Student: The target is the Toprim domain of DNA topoisomerase 1 from Pyrococcus furiosus.
Target sequence: MILVIAEKPNVARKIAMALAEVKPIKKTLFGVPYYELIRDGKRLIVASAVGHLYGLAPKNDFFGYPIFDVEWVPVYIAEKGKEYAKDYIKLLSVLSKRVREFIVACDYDTEGEVIGYTALKYACGVDPGVAKRMKFSALTK
Starting nanobody, numbered straight along the chain: QVQLQESGGGLVQPGGSLRLSCAASGSVDSIIFMGWYRQPPGKQREWVATIFPAGYTYYADSVKGRFAISRDNAKNTVYLQMNDLKPEDTAVYYCNADSEDGDSWGQGTQVTVSS

A model of the two together, with the target as the first chain:
């Protein structure tokens, strides 16, 4: 089983519809939709981030000195008004336990690279280097 | 269903240390992440620390550098090591497990930091 991670929910829906040989099954967990489908005899789960799930913050506050040590922190922890991102992180964490392979379907720009990297490393708990990359704009039948 | 049991609270002088424990039982395989919250006297419950399945840890700004969350998977137990305690750390501390079936909460353990 393969987990495809799109950048946003509308992209996940479009990818699921484009890949599926028959209508994909829409499911919901924590109020977040994801899609199950079959392609070339393989079962796929298509889910998404909601833009950035993680942001940079200092690891520890140190008295009187510049901070050079930073970490990726869930945006729902780092920022007010980002509580919705918690459910997307939870979904990816749960779905990552059900699969053996990962595909990132985010834009090729720097923002898409960061979204995919942080979702894999921190939400899924996997080495981003083992994931395959999908160019969403090139998807056709 | 996840059941949570806290222990380790008590009375301590400023600058002292305490270690809280939270033992999880029941549907522990459904746990997504665990953490600690606290409710100071007369205030709303506030987040303290979270530990994710991959071992990543996160802390509220007010406790960074003083508190450390950890997990013993063999015992299904999460710990909160609290160092350099201050009077503003006085609160009821609650263990939380965020699971596939929803949130579970312990009954709380009182921590009092008194000069």
């Amino acid at each position: 089983m393969i987990l495809v991670i799109a950048e946003k929910p509308n992209v996940a829906r479009k990818i699921a519809m484009a890949l599926a040989e028959v209508k994909p099954i829409k499911k919901t967990l924590f109020g977040v939709p994801y899609y199950e489908l079959i392609r070339d005899g393989k079962r796929l789960i298509v889910a998404s981030a909601v833009g950035h799930l993680y942001g940079l913050a200092p690891k520890n506050d140190f008295f009187g000195y510049p901070i050079f040590d930073v970490e990726w922190v869930p945006v729902y922890i780092a920022e007010k008004g980002k509580e919705y991102a918690k459910d997307y992180i939870k979904l990816l964490s749960v779905l990552s336990k059900r699969v053996r392979e990962f595909i990132v379907a985010c834009d090729y720009d720097t923002e898409g690279e960061v979204i995919g990297y942080t979702a894999l490393k921190y939400a899924c708990g996997v080495d981003p280097g083992v994931a395959k990359r999908m160019k969403f704009s090139a998807l056709t039948k | 269903q996840v059941q949570l049991q806290e222990s380790g609270g008590g009375l301590v002088q400023p600058g002292g240390s305490l270690r809280l424990s939270c033992a999880a039982s029941g549907s522990v395989d459904s746990i997504i992440f665990m953490g600690w919250y606290r409710q100071p006297p007369g205030k709303q419950r506030e987040w303290v620390a979270t530990i994710f399945p991959a071992g990543y840890t996160y802390y509220a700004d007010s406790v960074k550098g003083r508190f450390a969350i950890s997990r013993d998977n063999a015992k299904n137990t999460v710990y909160l090591q609290m160092n350099d305690l201050k009077p503003e750390d006085t609160a009821v501390y609650y263990c939380n497990a965020d699971s596939e079936d929803g949130d579970s909460w312990g009954q709380g353990t009182q921590v009092t930091v008194s000069s």
Every structure and every outcome we discuss comes from a computer model; none of it has been measured in a laboratory.
The first swap is Phe52 to Gly, in CDR2 of the binder. Phe52 lies against Pro74 of the target. What happens when that ring goes?

Tutor: The Phe52 to Gly mutant is predicted to bind better than the starting design, so it becomes the parent sequence. Gly52 has no steady contact with the target, and the binder's Tyr58 loses a hydrogen bond to the backbone of the target's Trp72. In return, binder Phe33 reaches Ile89, Pro53 meets Ser93 and Ala54 touches Tyr122. Perhaps removing a bulky ring lets its neighbours sit closer.

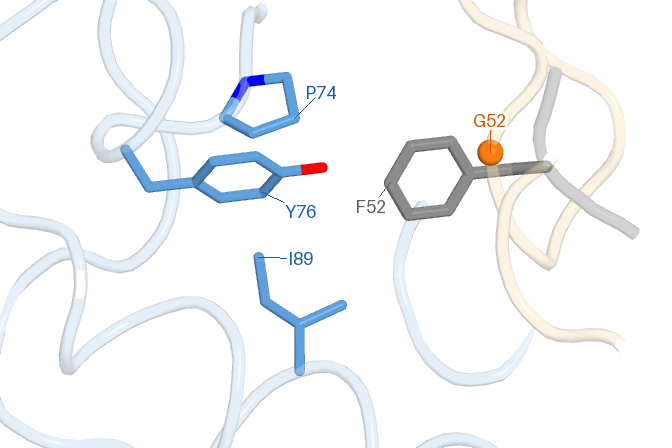
Phe52 to Gly in close-up, with the old side chain gray, the new one orange, and the target's Pro74, Tyr76 and Ile89 blue. The close-ups each come from a single predicted structure, whose polar contacts are dashed; the text follows the consensus of the predictions, so the two can differ.

Student: Next comes Ala54 to Glu, also in CDR2. Ala54 now rests on the target's Tyr122. Does a longer, negatively charged side chain suit that spot?

Tutor: By the score, this mutant is far inferior to the parent sequence, which stays as it is. The model no longer settles on a dependable way of docking, so there are no new contacts to interpret. A likely reason is size and charge: glutamate is much larger than alanine, and it brings a charge to a place where a small, nonpolar group had been resting on a tyrosine.

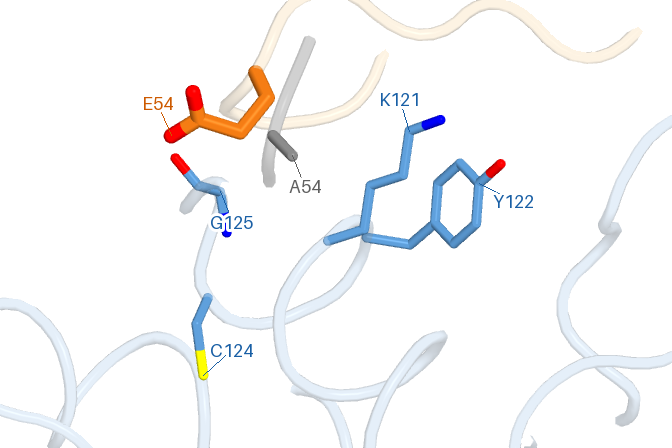
Ala54 to Glu laid onto the parent's pose, with the target's Lys121, Tyr122, Cys124 and Gly125.

Student: What about its neighbour, Pro53 to Ile? Pro53 touches Ser93 and Ala123 of the target.

Tutor: The Pro53 to Ile mutant is predicted to bind far worse, and the swap is dropped. Ile53 still touches both Ser93 and Ala123, so the damage shows up elsewhere. Three binder residues each lose a contact: Ala54 with Tyr122, Asp98 with Lys86, and Glu100 with Phe30. Both side chains are nonpolar, so greasiness is not the issue; the change of shape may disturb the surrounding fit.

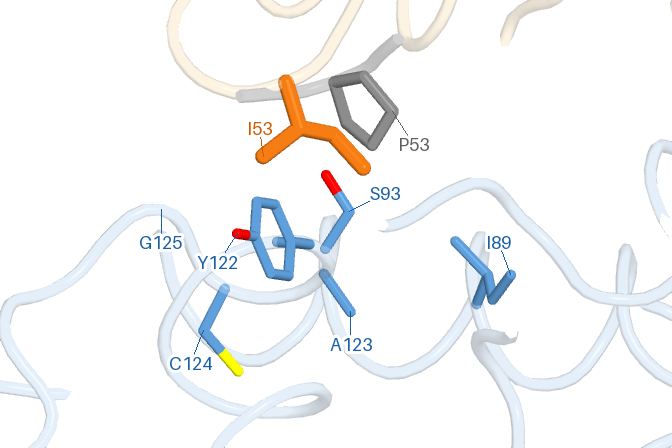
Pro53 to Ile in close-up, with the target's Ile89, Ser93, Tyr122, Ala123, Cys124 and Gly125.

Student: Now Tyr58 to Ala, towards the end of CDR2. In the parent sequence, Tyr58 lies against Val73, Pro74 and Ile77 of the target. How much does that ring matter?

Tutor: A great deal, it seems: the alanine mutant is far inferior by the score, and Tyr58 stays. The predicted complex loses its confident arrangement. Alanine is too small to replace the broad surface that tyrosine offers to those three nonpolar residues, which probably accounts for much of the loss.

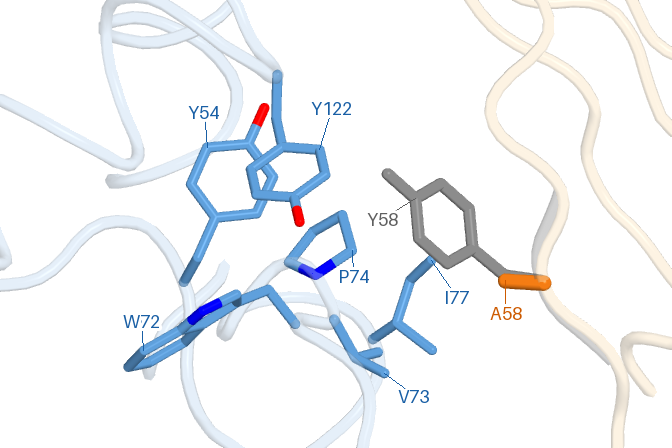
Tyr58 to Ala laid onto the parent's pose, with the target's Tyr54, Trp72, Val73, Pro74, Ile77 and Tyr122.

Student: Let's move to CDR3, with Asp103 to Trp. Asp103 sits at the edge of the interface, only just within reach of the target's Lys86. Could a large aromatic do more there?

Tutor: Not in this model. The tryptophan mutant is predicted to bind far worse, with no reliable docked arrangement, and the parent sequence is unchanged. Aspartate's negative charge suits a nearby lysine, even at the fringe of contact. Tryptophan removes that charge and adds bulk, and either could be to blame.

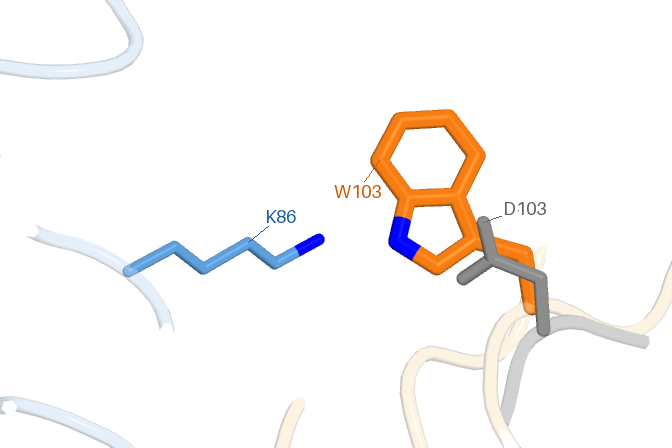
Asp103 to Trp laid onto the parent's pose, with the target's Lys86.

Student: Back in CDR2, Tyr56 covers Lys121 and Tyr122 of the target. What does Tyr56 to Gln do?

Tutor: It leaves the mutant far inferior by the score, so Tyr56 is kept. Once more the model finds no docking it can trust. Glutamine is polar but has no aromatic ring, and the ring is probably what serves both the tyrosine and the lysine beneath it.

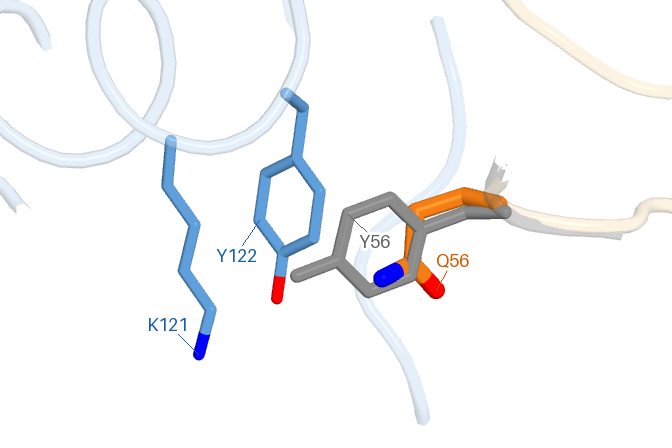
Tyr56 to Gln in close-up, with the target's Lys121 and Tyr122.

Student: Position 54 again, this time Ala54 to Gly. That strips away the little side chain touching Tyr122.

Tutor: This mutant is superior to the parent sequence by the score, and Gly54 is carried forward alongside Gly52. The contacts don't explain the gain. The touch on Tyr122 disappears, Gly54 only grazes the target's Gly125, and Asp98 of the binder no longer leans on Lys86. Set beside the glutamate result, it at least suggests that this spot favors very little bulk.

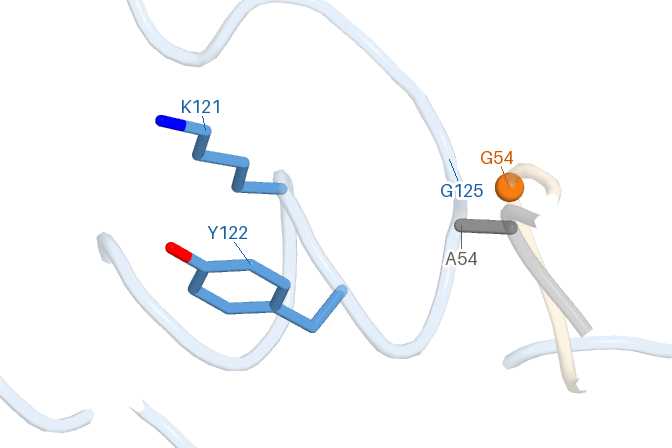
Ala54 to Gly in close-up, with the target's Lys121, Tyr122 and Gly125.

Student: And Tyr56 to Thr? Threonine is smaller than glutamine and keeps a hydroxyl group.

Tutor: The threonine mutant is predicted to bind far worse, and it goes no further. No confident complex forms in the model. Having a hydroxyl does not make up for the missing ring over Lys121 and Tyr122, which fits the glutamine result.

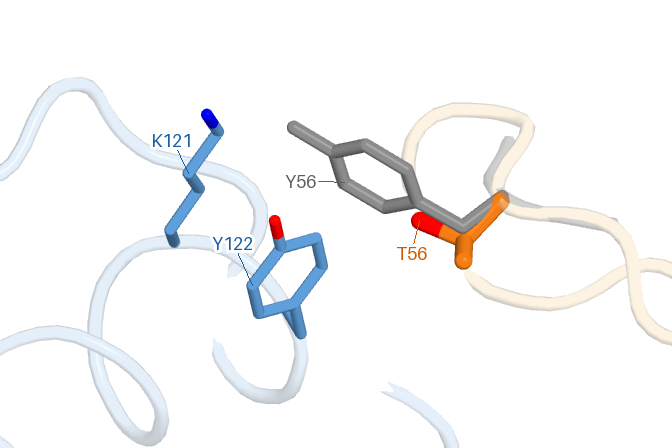
Tyr56 to Thr laid onto the parent's pose, with the target's Lys121 and Tyr122.

Student: In CDR3, how does Asp101 to Tyr fare? Asp101 has no steady contact with the target.

Tutor: It comes out level with the parent sequence, so the swap is not adopted. Tyr101 makes no steady contact either. A side chain that stays clear of the target before and after the swap would be expected to matter little, even when its size and charge change this much.

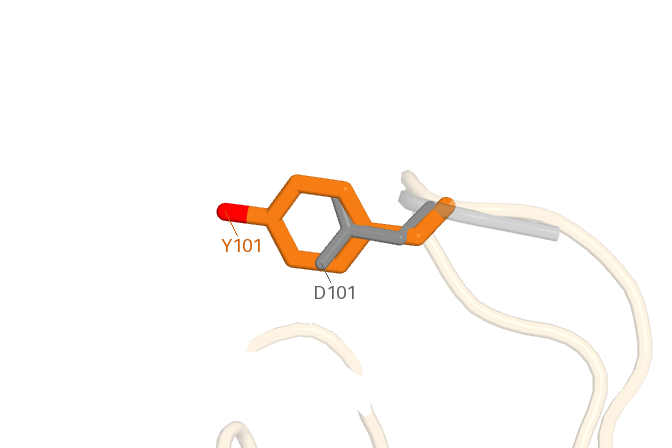
Asp101 to Tyr in close-up, with no target residue near enough to be drawn.

Student: Then CDR1, with Phe33 to Ile. Phe33 lies across Lys86, Ile89 and Lys90 of the target.

Tutor: The isoleucine mutant is far inferior by the score, and Phe33 remains. Ile33 still reaches Lys86 and Lys90 but loses Ile89, which the binder's Pro53 now touches instead. Isoleucine is nonpolar too, so the likely shortfall is the flat, wide aromatic surface, which can cover a nonpolar residue and the lysines together.

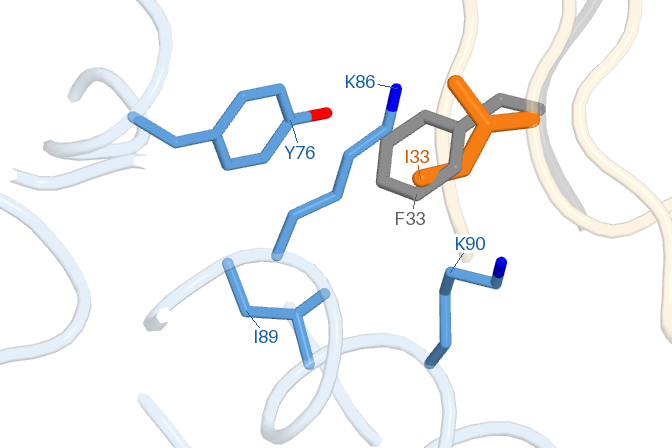
Phe33 to Ile in close-up, with the target's Tyr76, Lys86, Ile89 and Lys90.

Student: Tyr58 to Phe is a subtle one, since it keeps the ring and removes only the hydroxyl.

Tutor: Subtle on paper, yet this mutant is predicted to bind far worse, and the model loses its confident docking. The parent sequence keeps Tyr58. Its contacts with Val73, Pro74 and Ile77 don't explain why phenylalanine falls so short, because the ring alone should serve those. The inference is that the hydroxyl matters, though the parent shows no steady hydrogen bond from it.

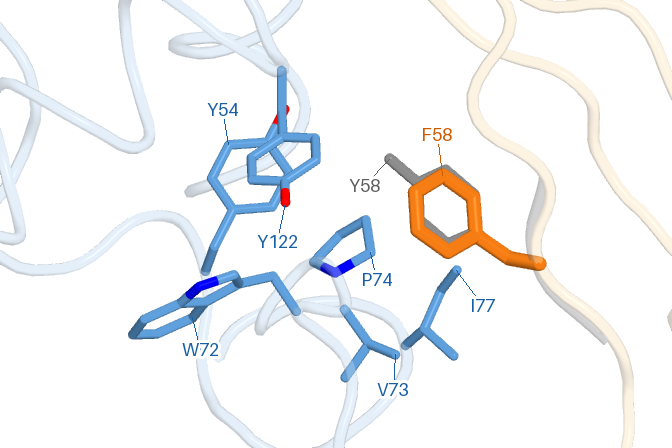
Tyr58 to Phe in close-up, with the target's Tyr54, Trp72, Val73, Pro74, Ile77 and Tyr122.

Student: Thr50 sits at the start of CDR2 without a steady target contact. What does Thr50 to Leu change?

Tutor: The leucine mutant is predicted to bind better, and Leu50 joins the parent sequence. Leu50 itself only skims the target's Tyr76. Around it, though, Phe33 gains Tyr76, Pro53 gains Ile89, and the binder's Lys64 forms a salt bridge with Glu71. Two contacts go: Ile32 with Val94, and Tyr58 with Ile77. A larger, greasier side chain may help this nonpolar patch close up.

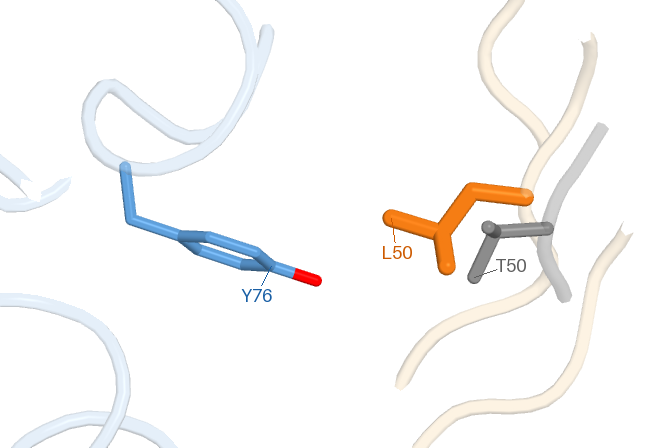
Thr50 to Leu in close-up, with the target's Tyr76.

Student: With Lys121 close by, does Tyr56 to Glu offer a useful charge?

Tutor: No: this mutant is far inferior by the score, with no dependable complex, and Tyr56 stays. An opposite charge near Lys121 sounds attractive, but it evidently doesn't replace what the aromatic ring provides against Lys121 and Tyr122.

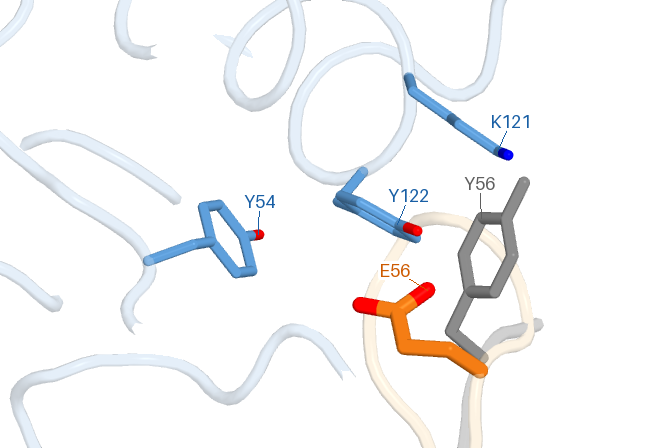
Tyr56 to Glu in close-up, with the target's Tyr54, Lys121 and Tyr122.

Student: And a charge at the other tyrosine, Tyr58 to Asp? It now rests on Val73 and Pro74.

Tutor: The aspartate mutant is predicted to bind far worse, and the parent sequence stands. The docking is lost in the model. Placing a small, charged group against a valine and a proline is a poor chemical match, and the target's Glu71, also negative, is in the neighbourhood.

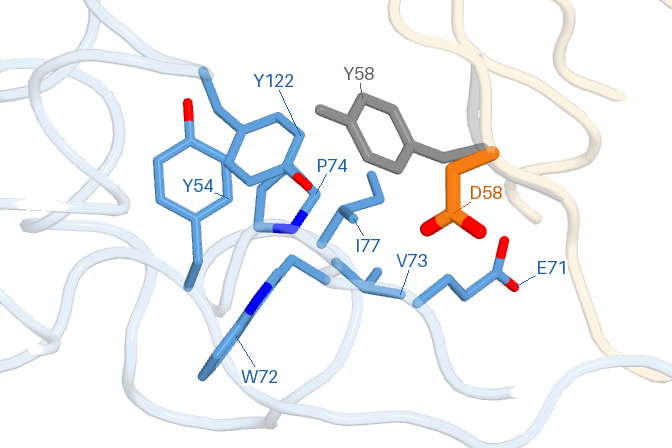
Tyr58 to Asp laid onto the parent's pose, with the target's Tyr54, Glu71, Trp72, Val73, Pro74, Ile77 and Tyr122.

Student: Tyr58 to Ile, then, would be a nonpolar match for Val73 and Pro74.

Tutor: Even so, the isoleucine mutant is far inferior by the score, without a confident arrangement, and is set aside. Greasiness alone seems insufficient here. Alanine, phenylalanine, aspartate and isoleucine all fail at this position, which points to the whole tyrosine, ring and hydroxyl together.

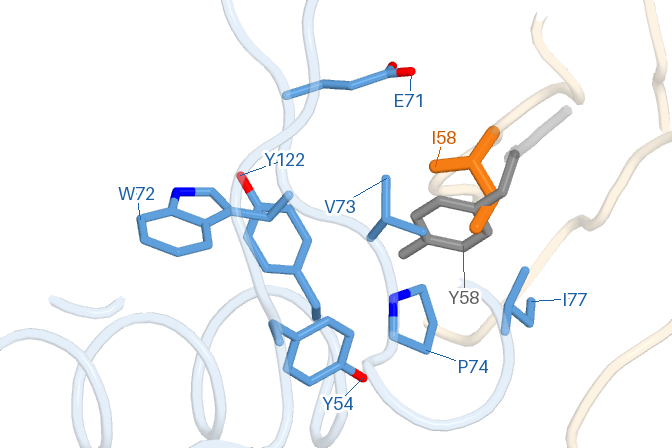
Tyr58 to Ile in close-up, with the target's Tyr54, Glu71, Trp72, Val73, Pro74, Ile77 and Tyr122.

Student: What of Tyr56 to Arg, a long side chain with a positive charge?

Tutor: That mutant is also predicted to bind far worse, with no trustworthy docking, so Tyr56 remains. Arginine's charge would be unwelcome beside Lys121, but glutamate fails here too, so charge can't be the whole story. The shared loss is the aromatic ring.

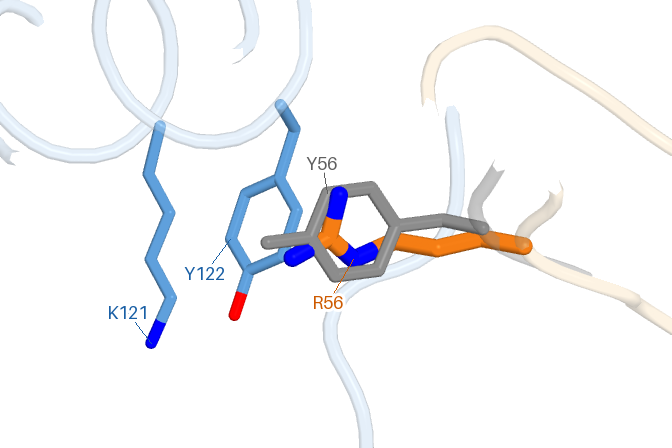
Tyr56 to Arg in close-up, with the target's Lys121 and Tyr122.

Student: Ser99 in CDR3 holds the target's Lys90 through a backbone hydrogen bond. Does Ser99 to Gln disturb that?

Tutor: The bond survives, but the mutant is inferior by the score, plainly though not drastically, and Ser99 is retained. The one listed loss is distant: Pro53 no longer touches Ile89. That hardly settles the matter; glutamine's extra bulk may be a mild burden.

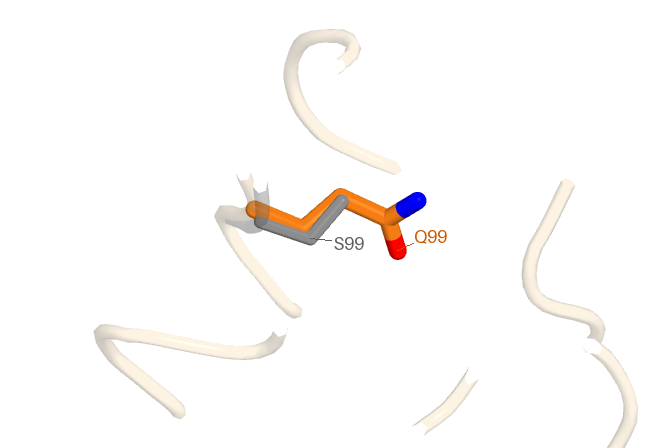
Ser99 to Gln in close-up, with no target residue near enough to the side chain to be drawn.

Student: That was the last swap. Which sequence stands at the end?

Tutor: The one carrying Phe52 to Gly, Ala54 to Gly and Thr50 to Leu. It is predicted to bind far better than the starting design.
Final design: QVQLQESGGGLVQPGGSLRLSCAASGSVDSIIFMGWYRQPPGKQREWVALIGPGGYTYYADSVKGRFAISRDNAKNTVYLQMNDLKPEDTAVYYCNADSEDGDSWGQGTQVTVSS

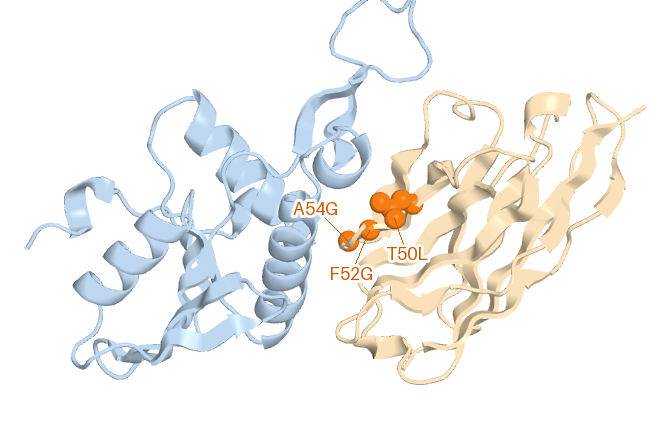
The whole final complex, with the target pale blue, the binder pale orange, and the side chains that differ from the start as orange spheres.

Student: So what does this target want from a binder?

Tutor: The predictions favor aromatic side chains at three positions. Tyr56 covers Lys121 and Tyr122, and none of its four replacements works. Tyr58 lies on Val73 and Pro74 and appears to need its hydroxyl as well as its ring. Phe33 spans Tyr76, Lys86, Ile89 and Lys90, where isoleucine falls short.

Between them, CDR2 favors compactness: glycine at 52 and 54, and proline at 53 against Ile89, Ser93 and Ala123. Leucine does better than threonine at 50, perhaps by helping its neighbours settle.

The target's lysines call for acids. In the final design Asp98 bridges Lys86 and Lys90, and Asp103 bridges Lys86, though only Asp103 was tested, and only with tryptophan. On the other side, Lys64 pairs with the target's Glu71.

What to avoid is a bulky charged group at 54, isoleucine at 53, and any of the tried replacements for Tyr56 or Tyr58. Position 99 seems to prefer small serine to glutamine, while 101, away from the target, tolerates change.